Student: What is the target, and where does the binder sit?

Tutor: It is a toxin from Syntrophomonadaceae, possibly just one domain of it. The site combines strands, neighboring loops and some helical surface.

Student: Here is the target sequence: MADGEVRPRSEVISYLQDIHAKLMLDKINNLIIWPRADRKNERCMEELGLRHNDVADILQSLDEKHYHETVPDFDFPGERLWVFLYQYYEHVLYIKIKLRARVICVSFHGNEYED

And here is the starting binder, a nanobody: EVQLVESGGGLVQAGDSLRLSCTASGRTLSTDLTAWFRQAPGKEREFVSVILAEAGHKDYADSVRGRFSISADSAKNTVYLQMNSLKPEDTAVYYCAVWPATGFGFLLWNSENGHWGQGTQVTVSS

Computed backbone of the complex, before any changes:
């Protein structure tokens, strides 16, 4: 994914506010952790001992300083995926999010695993 | 009762295209994880593609990425699999299946919790 762009800080803050509001209402039903074909999200969660609600808590702690880039959703033209980098103990987590009716966590894995 | 009906299978030559359809009753596919799996004779059932129309997101197995495309028509409660550049290795019975969109780790890799169609045969000759 080489086509990332950086969005204005105010837009990132607004986007995160919307994500946090969804998760505040219902961590379980408003978060979908995407079952990737390569199983990277599942494996990361298993390796770190994280459950669904732990991922929700990490997303709730994201702020604009974690923001990395916004990339196009090649499967749905005109839509975007928002990328954050989050320090979790010894790991830098690569977190990619899409917001619709619910929060979709598309990527949740160590930054070293992206290849 | 939840019922899924696959259609669109057939006998084609390598390089041809086919479009599979999966139409549901008893569930609304736009809010479900809908996936295609396939099973060749003597082999285990394997993942092909998944879509969640509500999320506007989809994914593919590496063996079909770039050749197959999954899409949904929520008005028809139908999910499609467009299969281009077919190869003999794509020969299989193709199944659609659905799971609730909530939960992680229990959906695609635990077929016991899904609702499955009866399958449609795709045969690709050289």
């Amino acid at each position: 994914m080489a086509d990332g762009e950086v969005r204005p800080r105010s837009e990132v803050i607004s986007y995160l506010q919307d994500i946090h509001a969804k998760l505040m209402l219902d961590k379980i039903n408003n978060l979908i952790i995407w079952p990737r074909a390569d199983r990277k999200n599942e494996r990361c969660m298993e390796e770190l001992g994280l459950r669904h609600n732990d991922v929700a808590d990490i997303l709730q702690s994201l702020d604009e300083k974690h923001y990395h880039e916004t990339v196009p959703d090649f499967d749905f033209p005109g839509e975007r995926l928002w990328v954050f980098l989050y320090q979790y103990y010894e790991h830098v987590l690569y977190i990619k999010i899409k917001l619709r009716a619910r929060v979709i966590c598309v990527s949740f894995h160590g930054n070293e695993y992206e290849d | 009762e939840v019922q899924l009906v696959e259609s669109g299978g057939g006998l084609v030559q390598a390089g041809d295209s086919l479009r599979l359809s999966c139409t549901a009753s008893g569930r609304t596919l736009s809010t479900d994880l809908t996936a295609w799996f396939r099973q060749a004779p003597g082999k285990e059932r394997e993942f092909v593609s998944v879509i969640l129309a509500e999320a506007g997101h989809k994914d593919y197995a590496d063996s079909v990425r770039g050749r197959f495309s999954i899409s949904a028509d929520s008005a028809k409660n139908t999910v499609y699999l467009q299969m281009n550049s077919l190869k003999p290795e794509d020969t299989a019975v193709y199944y659609c299946a659905v799971w609730p969109a909530t939960g992680f780790g229990f959906l695609l890799w635990n077929s016991e919790n899904g609702h499955w169609g009866q399958g449609t045969q795709v045969t690709v000759s050289s």

Tutor: Nothing here has been made or measured; all structures and binding outcomes are predictions. Numbering runs sequentially along each chain, without an antibody scheme. Substitutions are always in the binder, and each step is compared with the reference, the best design so far.

Student: We begin with A55L/K58R/D59G/T102V. In CDR2, Ala55 touches target Ile104, Lys58 touches Asp75, and Asp59 hydrogen-bonds to the Ala37 backbone. In CDR3, Thr102 meets target Asn29.

Tutor: This is a better predicted binder and becomes the reference. Leu55 reaches target Arg100, Ala101, Arg102 and Ile104, Arg58 meets Phe76, Gly59 grazes Trp34, and Val102 stays against Asn29. Binder Arg65 gains a salt bridge to target Asp75, while backbone hydrogen bonds to target Arg100 and Lys98 disappear. No single substitution can take the credit.

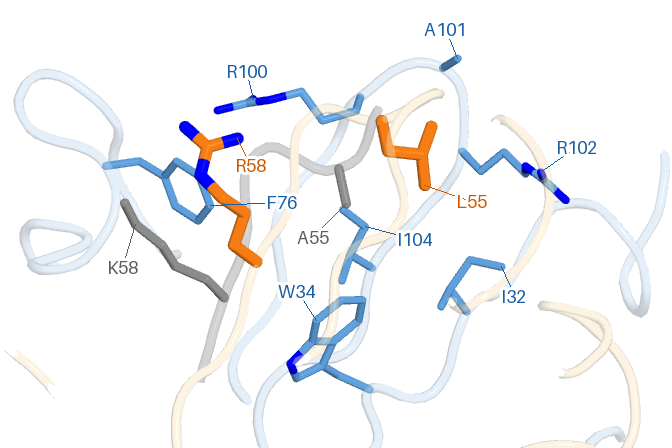
A55L and K58R near target Phe76, Arg102 and Ile104, with old side chains gray, new ones orange and target residues blue. Here and below, any dashes link polar atoms that lie close in one sampled model; a bond that most other predictions lack is treated as absent in the text.

Student: What about L52E? Leu52 lies against target Ile32 and Trp34.

Tutor: The variant is a much poorer predicted binder, with no reliable placement on the target. Burying a carboxylate against those hydrophobic residues is probably costly.

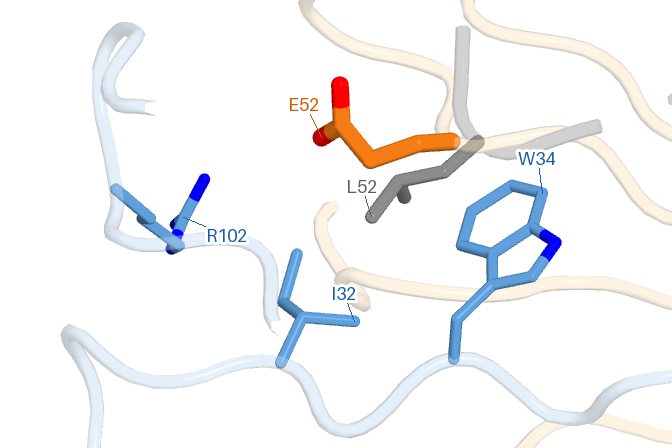
L52E with target Ile32, Trp34 and Arg102.

Student: And H57P? His57 touches target Trp34, Phe76, Lys98 and Ile104.

Tutor: That gives a far poorer predicted binder, whose position is uncertain. Proline removes the imidazole ring and constrains the backbone; either could matter.

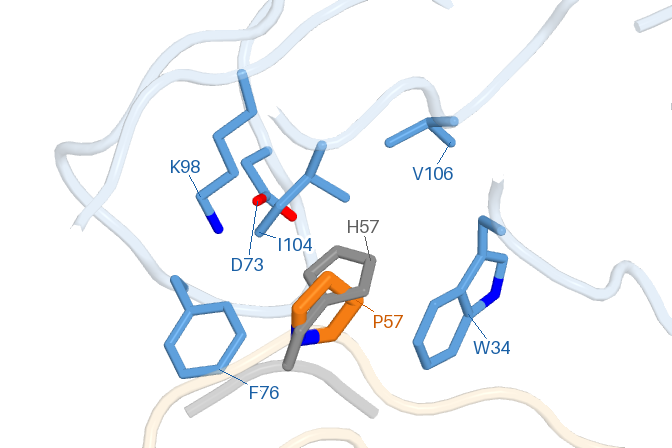
H57P with target Trp34, Phe76, Lys98 and Ile104.

Student: H57A changes the same residue, with the same partners.

Tutor: It too is a much poorer predicted binder, lacking a dependable pose. Alanine imposes no such backbone constraint, so losing the histidine side chain seems sufficient.

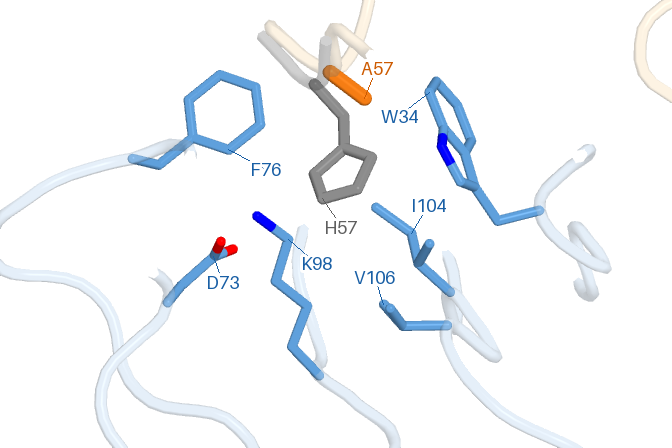
H57A with target Trp34, Phe76, Lys98 and Ile104.

Student: Next is G56Y/R58Q/V102H/F106L. Gly56 grazes target Phe76, Arg58 rests on it, Val102 meets Asn29, and Phe106 touches Glu42 and Met45.

Tutor: It is about as good a predicted binder, and the reference stays. Tyr56 and Gln58 keep similar contacts. His102 adds target Ile28 and a hydrogen bond to Asn29, while Leu106 loses Met45. Gains and losses may cancel.

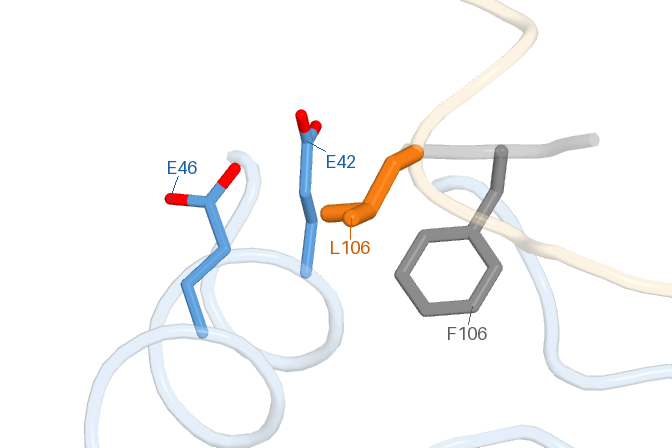
F106L with target Glu42 and Glu46, the old binder laid onto the new pose.

Student: How about L107Q? Leu107 only brushes target Glu42.

Tutor: Predicted binding is essentially unchanged, so it is not kept. Gln107 brushes Glu42 too, suggesting a peripheral position.

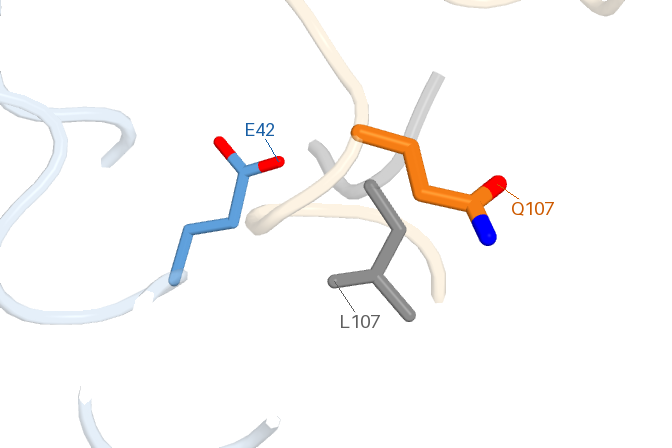
L107Q with target Glu42.

Student: Then H57I/R58M/L107R? His57 has its contacts around target Trp34, Arg58 lies on Phe76, and Leu107 skims Glu42.

Tutor: The result is a poorer predicted binder. Met58 keeps target Phe76, and Arg107 touches Glu42 and forms a salt bridge with Glu46. Ile57 retains Trp34 and Ile104 but loses Phe76 and Lys98, and binder Leu55 leaves target Ala101. Losing histidine may outweigh the salt bridge, though this step cannot separate them.

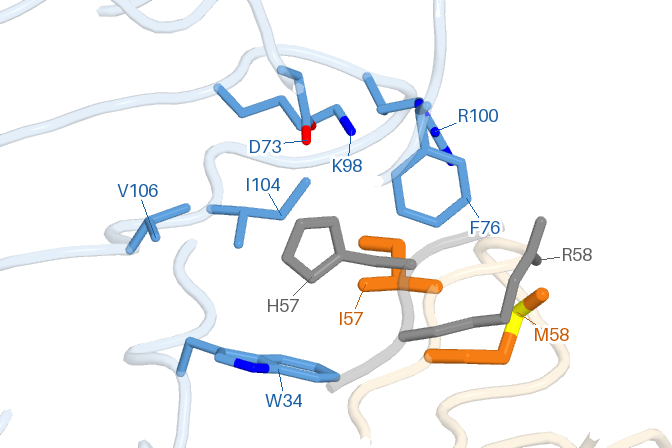
H57I and R58M with target Trp34, Phe76, Lys98 and Ile104.

Student: What does G59N do? Gly59 makes only faint contact with target Trp34.

Tutor: It makes a far poorer predicted binder that cannot be placed with confidence. Crowding is conceivable, but the similarly sized aspartate fits here in the starting design, so the contacts leave this unexplained.

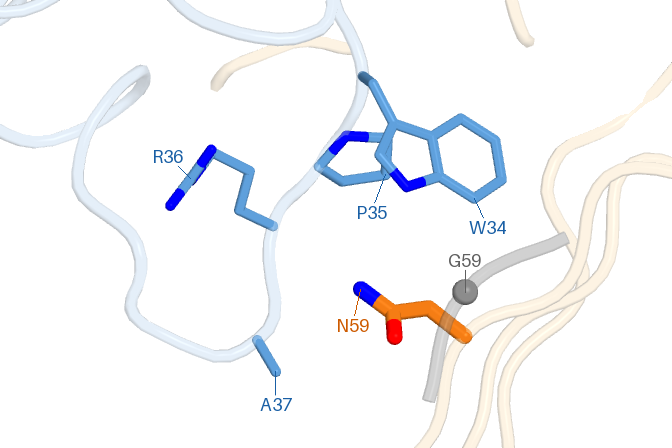
G59N with target Trp34, Pro35, Arg36 and Ala37.

Student: And A101Y? The binder's Ala101, in CDR3, lightly touches target Ile32.

Tutor: A much poorer predicted binder results, with no trustworthy pose. Light contact need not mean spare room, and tyrosine is probably too bulky.

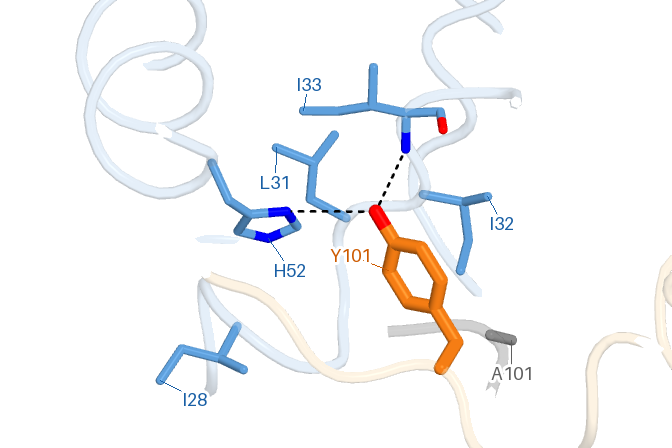
A101Y with target Ile28, Leu31, Ile32 and Ile33.

Student: Now R58A/L107I/L108V. Arg58 rests on target Phe76, Leu107 brushes Glu42, and Leu108 has no consistent partner.

Tutor: This one is a better predicted binder, and all three are carried forward. Ala58 just grazes target Trp34 and Phe76, Ile107 has no lasting contact, and Val108 meets Pro35. Binder His57 gains a hydrogen bond to target Lys98. The new contacts may help, but their shares are unknown.

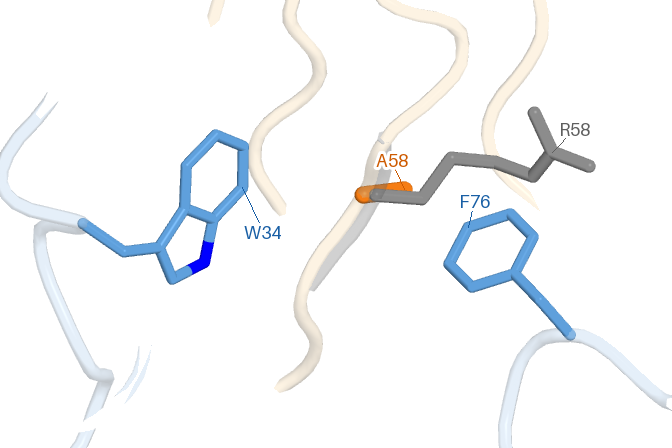
R58A with target Trp34 and Phe76.

Student: Consider L55A/H57A/A58K/W109N. Leu55 touches target Ala101, Arg102 and Ile104, His57 now bonds to Lys98, and Ala58 grazes Trp34 and Phe76. Trp109 contacts target Ala37 and Arg39 and hydrogen-bonds to Glu42.

Tutor: Together they give a far poorer predicted binder, without a settled pose. H57A is already damaging alone, so we learn little about the others.

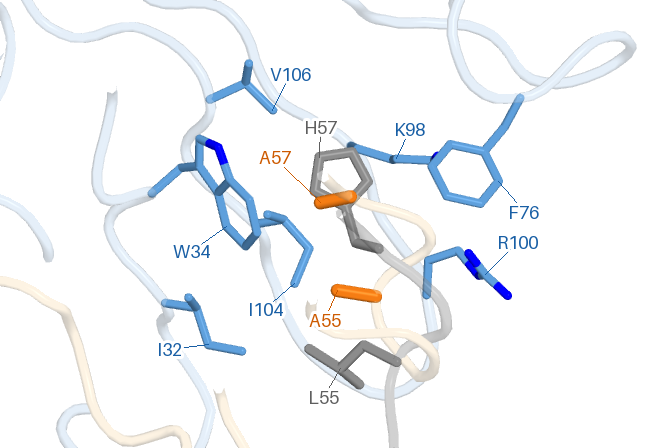
H57A and L55A with target Trp34, Phe76, Lys98 and Ile104.

Student: What about H57A alone in this reference, where His57 touches target Trp34, Phe76 and Ile104 and bonds to Lys98?

Tutor: Again it is a much poorer predicted binder. Ala57 keeps only target Trp34, and binder Val102 loses target Asn29. A methyl group apparently cannot span the surface that the ring covers.

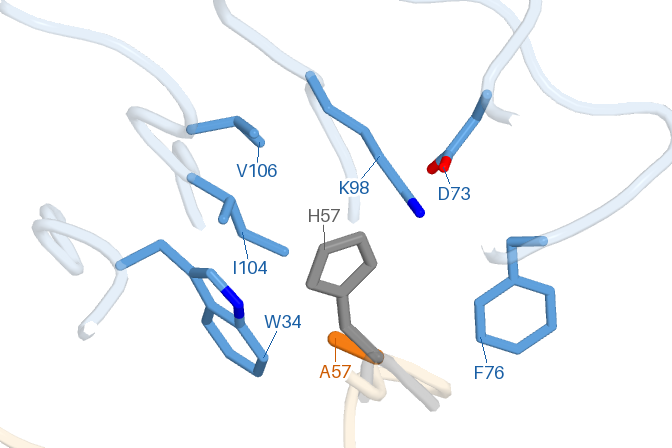
H57A with target Trp34, Phe76, Lys98 and Ile104.

Student: Next, I51M/L52E/L55I/A101D. Ile51 skims target Trp34, Leu52 covers Ile32 and Trp34, Leu55 meets Ala101, Arg102 and Ile104, and binder Ala101 grazes target Ile32.

Tutor: The combination is a far poorer predicted binder, and its placement is unreliable. L52E could account for that alone, although Asp101 may add another unwelcome charge near target Ile32.

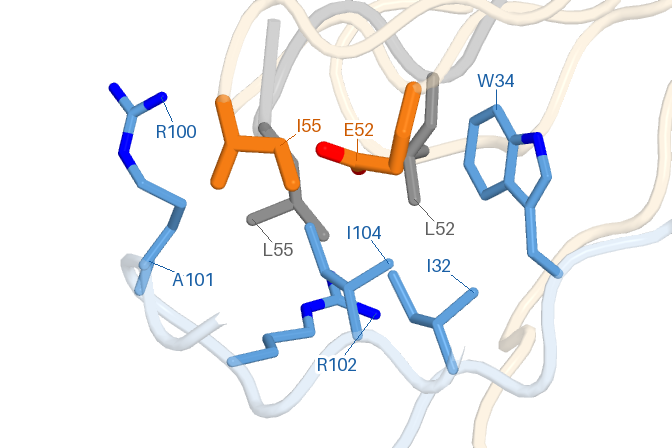
L55I and L52E with target Ile32, Trp34, Arg102 and Ile104.

Student: And E54Y/L55I/G56Y/H57Y? Glu54 forms a salt bridge with target Arg102, Leu55 touches Arg102 and Ile104, Gly56 brushes Phe76, and His57 lies against Trp34 and bonds to Lys98.

Tutor: That is a much poorer predicted binder, with no convincing pose. Losing the salt bridge, replacing histidine or crowding the loop could each contribute. Tyr56 appeared earlier without overall harm, making it a weaker suspect.

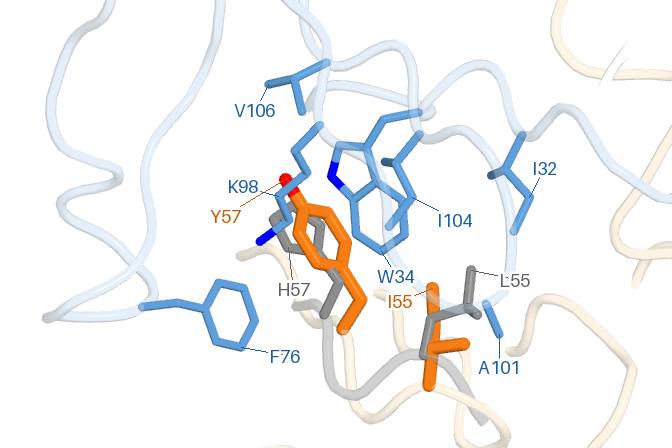
H57Y and L55I with target Trp34, Phe76, Lys98 and Ile104.

Student: What of L55A by itself? Leu55 contacts target Ala101, Arg102 and Ile104.

Tutor: Restoring alanine gives a better predicted binder, our new reference. Ala55 keeps target Ile104, and its backbone and that of Gly56 hydrogen-bond to target Lys98. His57 trades Phe76 and Lys98 for Val106 and a hydrogen bond to Asp73. The smaller side chain probably lets the loop settle closer, so leucine may have been a passenger in the first step.

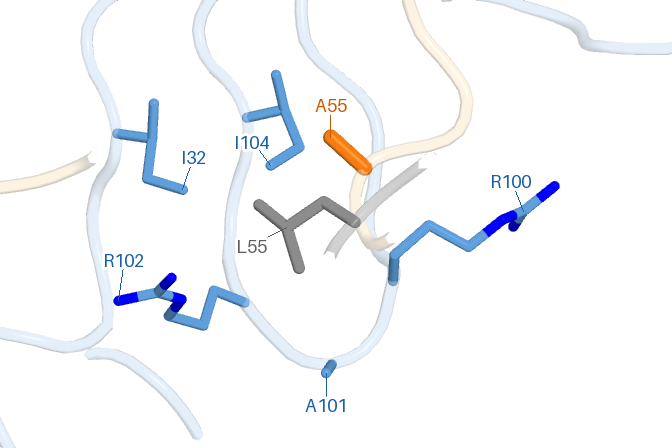
L55A with target Arg100, Ala101, Arg102 and Ile104.

Student: Then A101P? Binder Ala101 now lightly touches target Ile32 and Arg102.

Tutor: With proline, the design is a better predicted binder, and it is kept. Pro101 sits more firmly against target Ile32. Its compact ring plausibly adds nonpolar contact without tyrosine's bulk, and may stiffen CDR3.

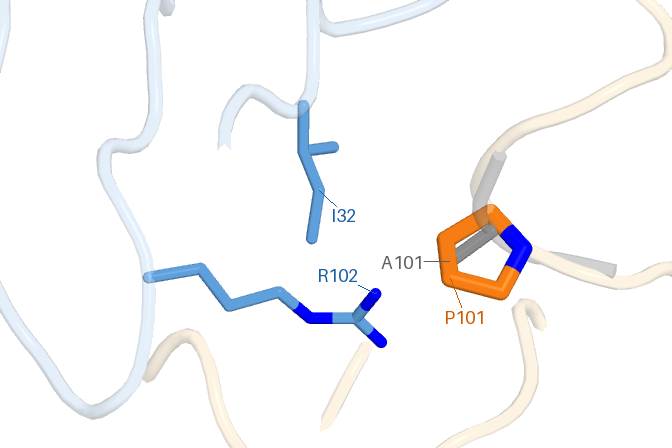
A101P with target Ile32 and Arg102.

Student: How does P101R/V102M/F106L fare? Pro101 touches target Ile32, Val102 meets Ile28, and Phe106 contacts Ile33, Asn41, Glu42 and Met45.

Tutor: It is a far poorer predicted binder, with no credible placement. A long, charged arginine beside target Ile32 is a likely cause, though the other substitutions may contribute.

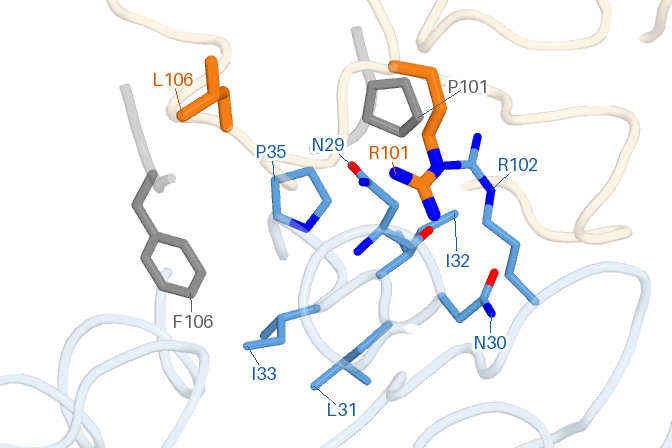
P101R and F106L with target Ile32, Ile33 and Pro35, the variant laid onto the earlier design's pose.

Student: And H57A here, where His57 touches target Trp34 and Val106 and hydrogen-bonds to Asp73?

Tutor: Once more, alanine yields a much poorer predicted binder, and the pose is uncertain. Histidine's partners shift, but its mix of flat surface and hydrogen bonding seems to remain important.

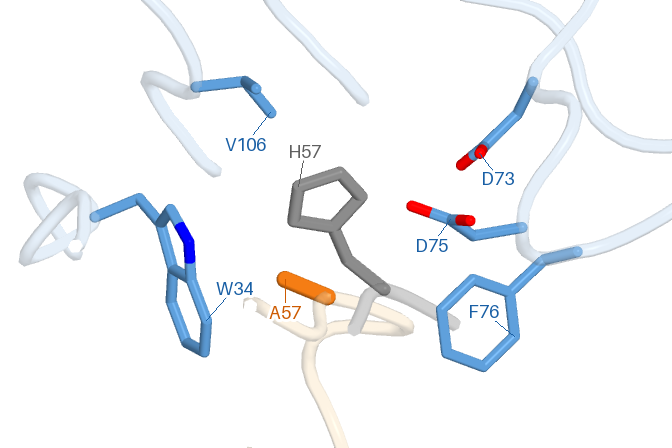
H57A with target Trp34, Asp73 and Val106.

Student: Which design is best overall?

Tutor: The one carrying K58A/D59G/A101P/T102V/L107I/L108V. It is a far better predicted binder than the start, with a confidently modelled interface. Its sequence is: EVQLVESGGGLVQAGDSLRLSCTASGRTLSTDLTAWFRQAPGKEREFVSVILAEAGHAGYADSVRGRFSISADSAKNTVYLQMNSLKPEDTAVYYCAVWPPVGFGFIVWNSENGHWGQGTQVTVSS

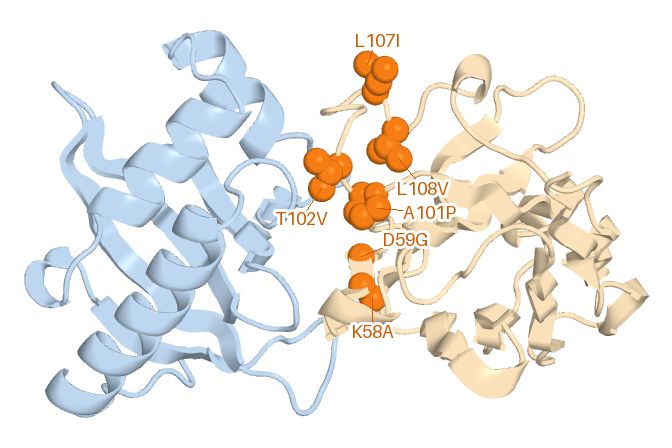
The final complex, with the target pale blue, the binder pale orange and side chains that differ from the start as orange spheres.

Student: So what does this target want?

Tutor: The predictions favor nonpolar cover over target Ile32, Trp34 and Pro35, supplied by binder Leu33, Val50, Leu52, a compact Pro101, Val108 and Trp109. They strongly favor histidine at binder position 57, and prefer alanine to leucine at 55, where the backbone can then bond to target Lys98. The best model also pairs binder Glu54 with target Arg102 and binder Arg65 with target Asp75, and sets binder Phe106 against target Ile33 and Met45, though none of these is varied alone. Binder positions 58 and 107 look more tolerant. The predictions argue against an acid at binder position 52, bulk and probably charge at 101, asparagine at 59, and replacing His57.